The target is a JAB domain-containing protein from Paenibacillus.

Target sequence: MTTKAVFLLPDNRKFKLSDTVLKKMFSFAQDLNKSPESGGIMLGRILCWEDHIIVDQVSEPLSSDIQSRRRFIRKSVGHQEFFNRHWKLSQGRCFYLGEWHTHPEKQPVPSSVDLREWRKLICKSVQQQEQLFFVIVGTQELVVYMGDATIKEIIKLGSYQRNSIEIVN

Starting minibinder: SPSLPWVKNAAWFSLRRAGKRGNEEHREVFEEFLRWKIENYGSLTPESVVRFVRERLEPLARKSPLAAKYLGDFLAAAAQ

Structure prediction before any mutation:
């Protein structure tokens, strides 16, 4: 049985992580002492008029990125190329939706560095789009946040338990 | 200059906002943009997107403060 990862925004719109995205994000979970912090960007669809948001694809760490146990620095060029490719494949229907990264703790919380970087991204997007989304993947759950450029806040939307994605016969 | 995905997404958000808050004329501009984008995918450029938004939203902006606001927001975003 697979529980779907659907989160409600304050105005009752839906934000969904597809099953493929969930599996990919958790495949980077820092399960071992040597596991590096990983991350990327989130891409997907915004449904017309209903404005439901679906994450279809995520980028993965690239060789140009900087990774260590407790640090992930995403380099824009490779991840921009990932976005451009998927934008073309979708015939221009693809949106940049935000960023994801891993933490080594079971139930992750954002660091002050995370919050500062998220606020920079939200400020850059204010004239284009109103919200960005951020996911932190821990070893037992992931947590989803929304940054809203209009109210200039970051709101926790909820968490998703890792064991919920496995099908048990 | 701004990339095509950036300018197209700025247009999507601006025209959609106008369509959600405005009347049927505003909504039709957004729906026309969706059709135009699909029909013209292979020839889209940042310049063609800007031209579409100006040509369709400027007439409305002359009589609608809402359309004028979102046209301005789009042009600012497209210039980044």
């Amino acid at each position: 049985m697979t529980t779907k990862a659907v989160f409600l925004l304050p105005d009752n719109r839906k934000f969904k992580l597809s099953d493929t995205v969930l599996k990919k994000m958790f495949s980077f979970a820092q399960d071992l002492n040597k596991s590096p912090e990983s991350g990327g960007i989130m891409l997907g669809r915004i449904l017309c008029w209903e404005d439901h948001i679906i994450v279809d694809q995520v980028s993965e760490p690239l060789s140009s990125d900087i990774q260590s146990r407790r640090r992930f620095i995403r380099k824009s060029v490779g991840h921009q190329e990932f976005f451009n490719r998927h934008w073309k494949l979708s015939q221009g229907r693809c949106f940049y939706l935000g960023e994801w990264h891993t933490h080594p703790e079971k139930q992750p919380v954002p660091s002050s560095v995370d919050l500062r970087e998220w606020r920079k991204l939200i400020c850059k997007s204010v004239q284009q789009q109103e919200q960005l989304f951020f996911v932190i993947v821990g070893t037992q759950e992931l947590v989803v946040y929304m940054g809203d450029a209009t109210i200039k806040e970051i709101i926790k939307l909820g968490s998703y338990q890792r064991n919920s994605i496995e099908i048990v016969n | 200059s701004p990339s095509l995905p950036w300018v197209k997404n700025a247009a999507w958000f601006s025209l959609r906002r106008a369509g959600k808050r405005g009347n049927e004329e505003h909504r039709e501009v957004f729906e026309e943009f969706l059709r135009w984008k699909i029909e013209n995918y292979g020839s889209l450029t940042p310049e063609s997107v800007v031209r579409f938004v100006r040509e369709r939203l400027e007439p409305l902006a002359r009589k609608s403060p809402l359309a004028a606001k979102y046209l301005g927001d789009f042009l600012a975003a497209a210039a980044q």

All structures and binding outcomes here are computational estimates, and none has been measured.

## Candidate 1: position 20

The binder's Lys20 forms a salt bridge with the target's Asp51. Compare p.Lys20Phe with the template, meaning the best design so far: which binds more tightly?

Prediction: The template does. The variant cannot be placed reliably on the target. Phenylalanine offers neither charge nor a hydrogen bond, which probably leaves Asp51 poorly matched.

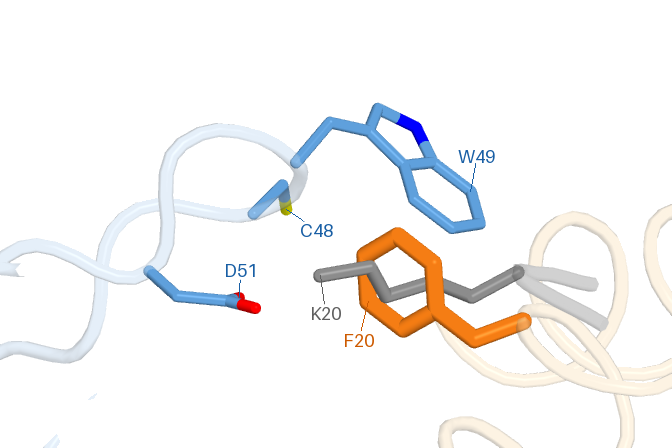
The p.Lys20Phe edit beside target Cys48, Trp49 and Asp51, with the old side chain gray, the new one orange and target residues blue. These views use one predicted model apiece and draw its polar contacts as dashes; the text counts only contacts that most of the models share.

## Candidate 2: positions 5 and 13

In the binder's first helix, Pro5 rests on target Phe83 and Trp87, while Phe13 nestles against target Ile46, Phe95, Gln128 and Gln129. How does binding shift, if at all, with p.Pro5Asp + p.Phe13Ser?

Prediction: It shifts downward. No dependable binding arrangement emerges. Putting polar groups on two greasy patches plausibly costs packing, though either edit could be responsible.

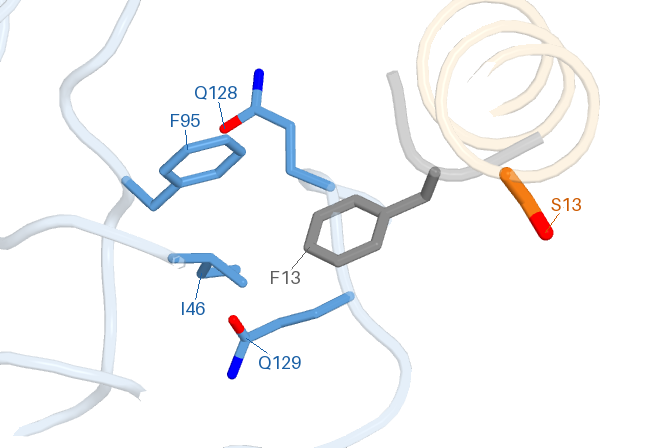
The p.Phe13Ser edit with target Ile46, Phe95, Gln128 and Gln129.

## Candidate 3: position 13

Here only binder Phe13 changes, where it covers target Ile46 and Phe95. Which way does affinity move with p.Phe13Thr?

Prediction: Downward. The modelled complex is too uncertain to read, but threonine is probably too small and polar to replace the ring.

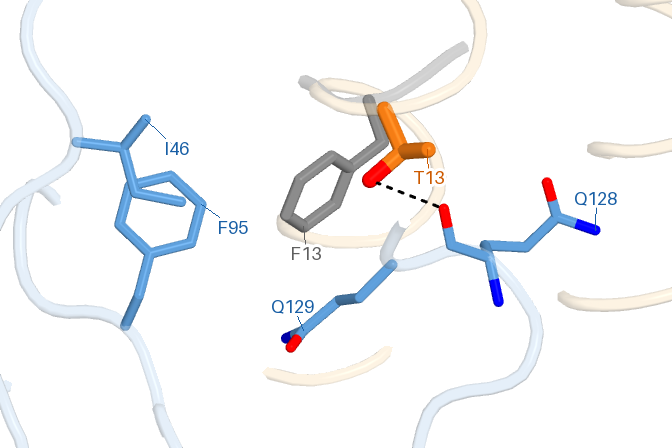
The p.Phe13Thr edit with target Ile46, Phe95, Gln128 and Gln129.

## Candidate 4: positions 10 and 73

Binder Ala10 and Asp73 only graze target Gln128 and Gln127, respectively. Does p.Ala10Gln + p.Asp73Tyr impair binding?

Prediction: Yes, binding is impaired. The variant finds no convincing fit. Larger side chains might crowd the interface, but such faint original contacts do not explain the loss.

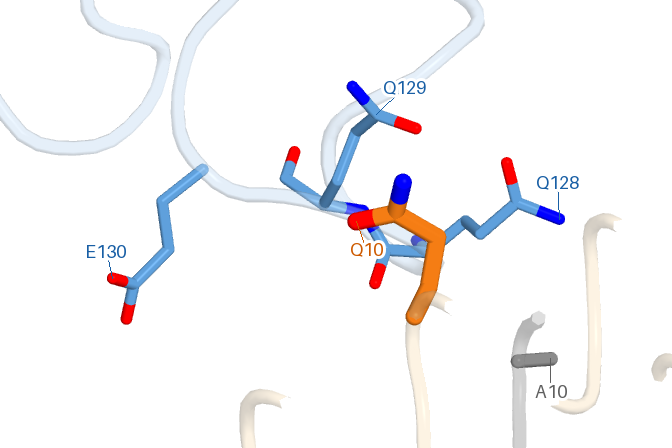
The p.Ala10Gln edit, overlaid on the template's pose, with target Gln128, Gln129 and Glu130.

## Candidate 5: position 41

Tyr41, in a binder loop, leans on target Gln91. Which holds the target more tightly, p.Tyr41Asn or the template?

Prediction: The template. The variant's placement is unresolved. Short, polar asparagine may lack the surface that a ring supplies here.

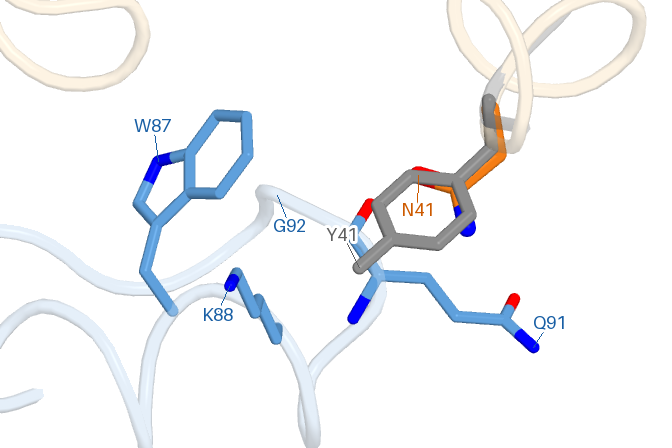
The p.Tyr41Asn edit, overlaid on the template's pose, with target Trp87, Lys88, Gln91 and Gly92.

## Candidate 6: positions 8 and 73

Binder Lys8 lies against target Trp87 and Gly92 and hydrogen-bonds to the Gly92 backbone, while binder Asp73 brushes target Gln127. What happens to binding with p.Lys8Gln + p.Asp73Leu?

Prediction: It weakens. With no trustworthy complex and neither edit tried alone, the cause stays open.

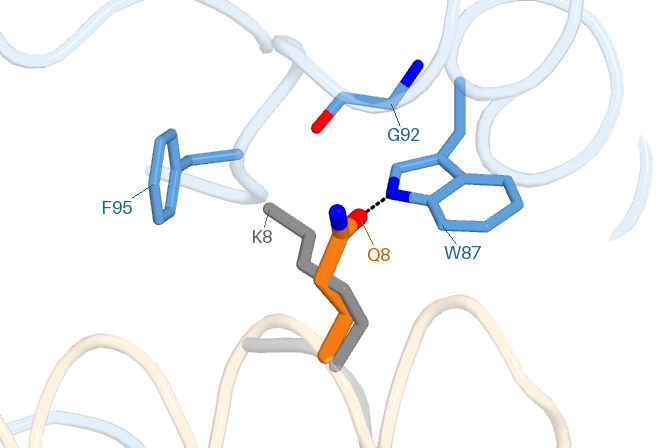
The p.Lys8Gln edit with target Trp87, Gly92 and Phe95.

## Candidate 7: position 20

The template still pairs its Lys20 with target Asp51. In which direction does p.Lys20Trp move affinity?

Prediction: Downward. The new contacts cannot be assigned with confidence. As with phenylalanine, a bulky aromatic group seems a poor partner for the target's carboxylate.

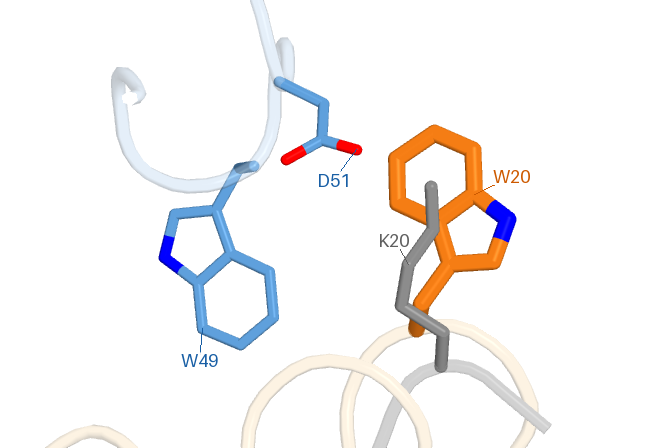
The p.Lys20Trp edit with target Trp49 and Asp51.

## Candidate 8: position 41

Binder Tyr41 touches target Gln91, and p.Tyr41Phe removes only its hydroxyl. Does that harm binding?

Prediction: No, it improves binding greatly. Phe41 keeps the Gln91 contact and also meets target Trp87 and Gly92. Without a hydroxyl to keep solvated, the ring can probably settle closer to this surface. Together with the asparagine result, that suggests a preference for a nonpolar ring. This candidate becomes the template.

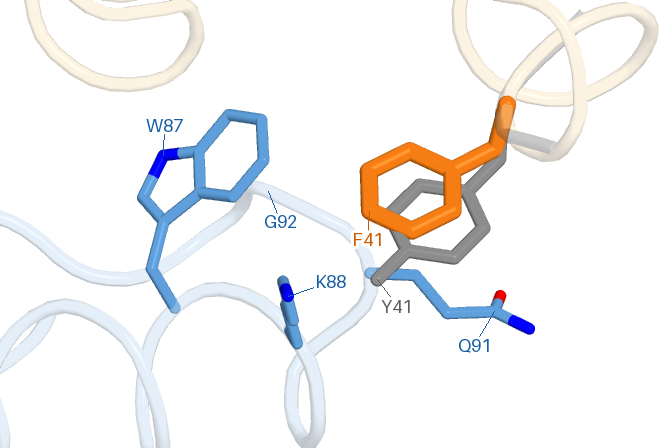
The p.Tyr41Phe edit with target Trp87, Lys88, Gln91 and Gly92.

## Candidate 9: position 20

The edit p.Lys20Arg keeps the positive charge that binder Lys20 presents to target Asp51. Which binds more tightly, the variant or the new template?

Prediction: Neither; they look about equivalent. Arg20 retains the salt bridge and adds a hydrogen bond to the backbone of target Trp49, apparently for little net benefit. Lys20 stays.

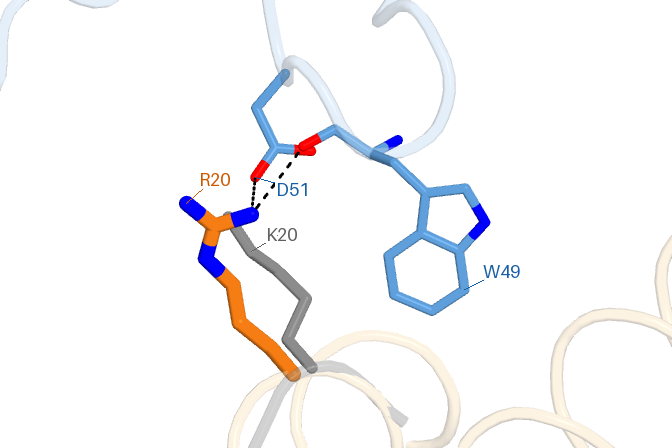
The p.Lys20Arg edit with target Trp49 and Asp51.

## Candidate 10: position 38

Ile38, in the binder's second helix, hardly reaches target Arg93. How does binding respond, if at all, to p.Ile38Glu?

Prediction: It shifts upward. Glu38 forms a salt bridge with Arg93, and the gain likely comes from replacing a marginal nonpolar contact with a complementary charge. The edit joins the template.

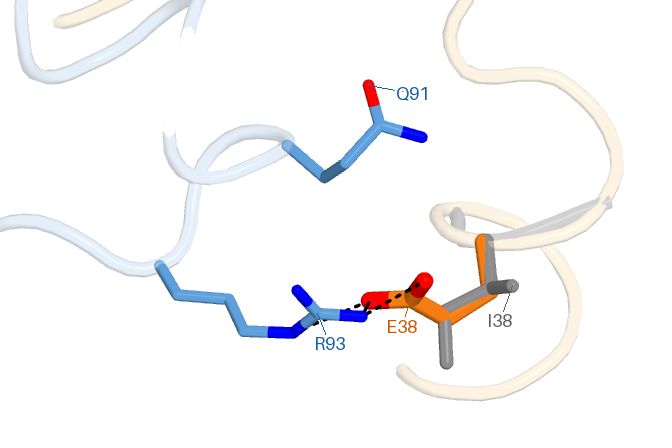
The p.Ile38Glu edit with target Gln91 and Arg93.

## Candidate 11: positions 6 and 8

Binder Trp6 presses against target Gln128 and hydrogen-bonds to it through its own backbone. Binder Lys8 contacts target Trp87 and bonds to the Gly92 backbone. Where does affinity go with p.Trp6His + p.Lys8Ala?

Prediction: Upward, by a large margin. His6 keeps the backbone bond and adds a side-chain hydrogen bond to Gln128, while Ala8 still touches Trp87. Binder Pro5 gains contact with target Asn84. Binder Lys37 moves its hydrogen bond from the target's Gln91 backbone to that of Gly92 and no longer sits near the like-charged Arg93.

Smaller side chains may let the binder seat better, although neither edit can be credited alone. Both enter the template.

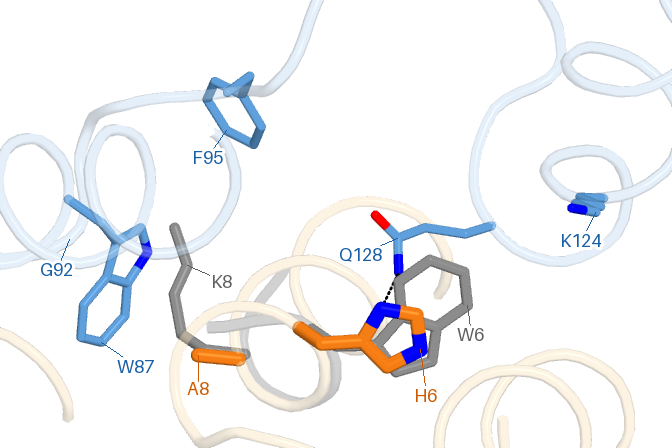
The p.Trp6His + p.Lys8Ala edits with target Trp87, Gly92, Phe95, Lys124 and Gln128.

## Candidate 12: positions 12 and 13

Binder Trp12 and Phe13 both cover target Ile46 and Phe95, with Phe13 also reaching Gln128 and Gln129. Does p.Trp12Tyr + p.Phe13Asn weaken binding?

Prediction: Yes, it does. Tyr12 stays on Phe95 but trades packing against Ile46 for a hydrogen bond to its backbone. Asn13 only bonds to the Gln128 backbone. These polar links probably cannot repay the lost hydrophobic cover, consistent with the serine and threonine variants at position 13. The template stands.

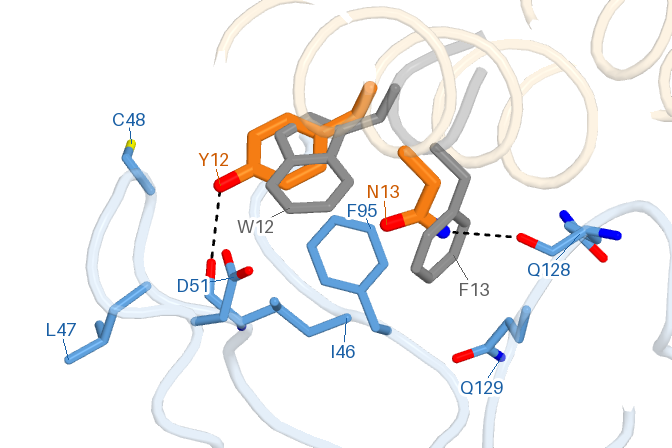
The p.Trp12Tyr + p.Phe13Asn edits with target residues including Ile46, Phe95, Gln128 and Gln129.

## Candidate 13: position 9

Binder Asn9 sits against target Phe95 and hydrogen-bonds to target Trp87 and the Cys94 backbone. Between p.Asn9Asp and the template, which is the tighter binder?

Prediction: Neither stands out. Asp9 keeps the Trp87 and Phe95 contacts, while the Cys94 bond and some nearby contacts with target Asn84 and Gln128 disappear. Its similar shape may preserve enough of the fit. Asn9 is retained.

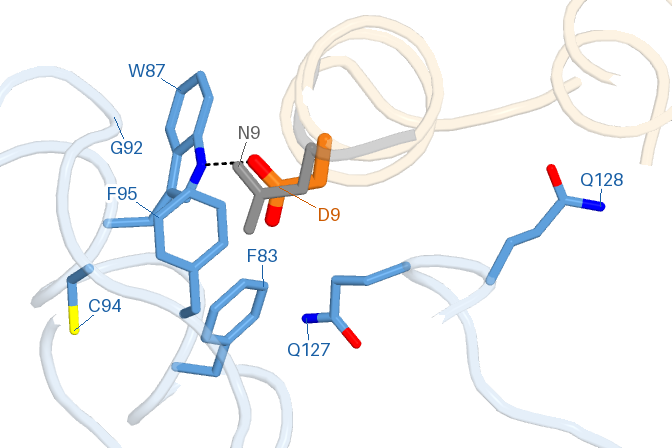
The p.Asn9Asp edit with target residues including Trp87, Cys94 and Phe95.

## Candidate 14: position 16

Binder Arg16 forms a salt bridge with target Asp51, lies along target Trp49 and bonds to its backbone. How, if at all, does p.Arg16Val shift binding?

Prediction: It doesn't shift appreciably. Val16 keeps only the Trp49 packing, but binder Lys20 now packs against Trp49 and Asp51, which may compensate. The template keeps Arg16.

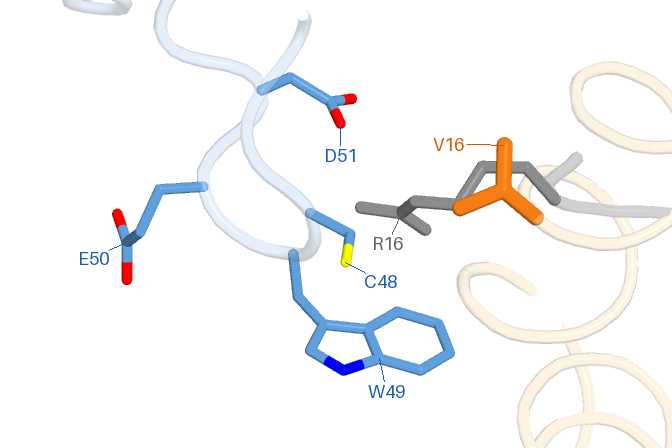
The p.Arg16Val edit with target Cys48, Trp49, Glu50 and Asp51.

## Candidate 15: position 20

The edit p.Lys20Gln puts a neutral amide where binder Lys20 pairs with target Asp51. Which way does affinity move?

Prediction: It stays roughly put. Gln20 hydrogen-bonds to Asp51, while binder His6 loses its side-chain bond to target Gln128. A polar partner for Asp51 seems sufficient here, at least with binder Arg16 present. The template is unchanged.

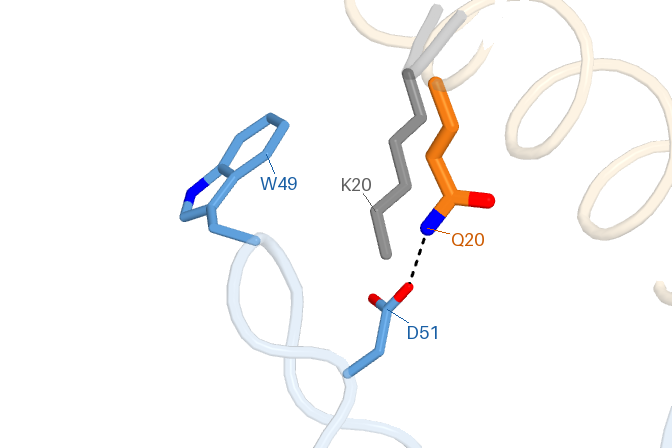
The p.Lys20Gln edit with target Trp49 and Asp51.

## What this target wants

The best design overall is candidate 11, carrying p.Trp6His + p.Lys8Ala + p.Ile38Glu + p.Tyr41Phe. It is predicted to bind far better than the start, with a confidently modelled interface.

Final sequence: SPSLPHVANAAWFSLRRAGKRGNEEHREVFEEFLRWKEENFGSLTPESVVRFVRERLEPLARKSPLAAKYLGDFLAAAAQ

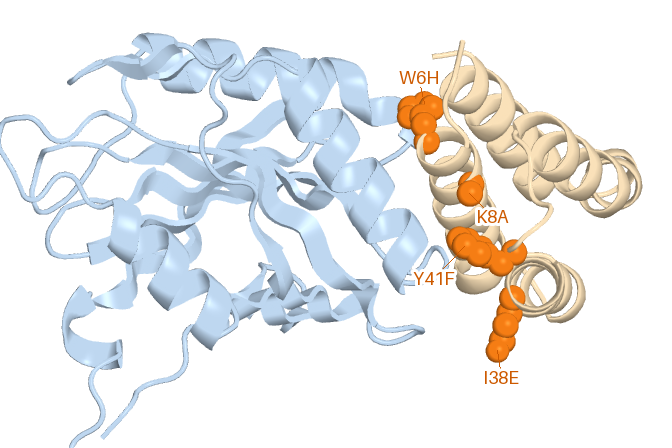
The whole final complex, with the target pale blue, the binder pale orange and side chains that differ from the start as orange spheres.

The predictions favor an interface carried largely by the binder's first helix. Its aromatic Trp12 and Phe13 cover target Ile46 and Phe95, while its Leu4 and Pro5 rest on target Trp87. Histidine at binder position 6 and a small alanine at 8 are favored as a pair, and position 9 accepts asparagine or aspartate.

Beyond that helix, the predictions prefer a nonpolar phenylalanine at binder position 41, facing target Trp87, Gln91 and Gly92. They also favor glutamate at 38, although its salt bridge to target Arg93 is not evident in the final model. Near target Asp51 there is more freedom: binder position 20 tolerates lysine, arginine or glutamine, and position 16 tolerates valine with Lys20 present.

The computed results argue against aromatic rings at binder position 20 and small polar residues at 13 or 41. Both candidates that replace binder Asp73 also fare worse, but each carries a second edit, so that warning is tentative.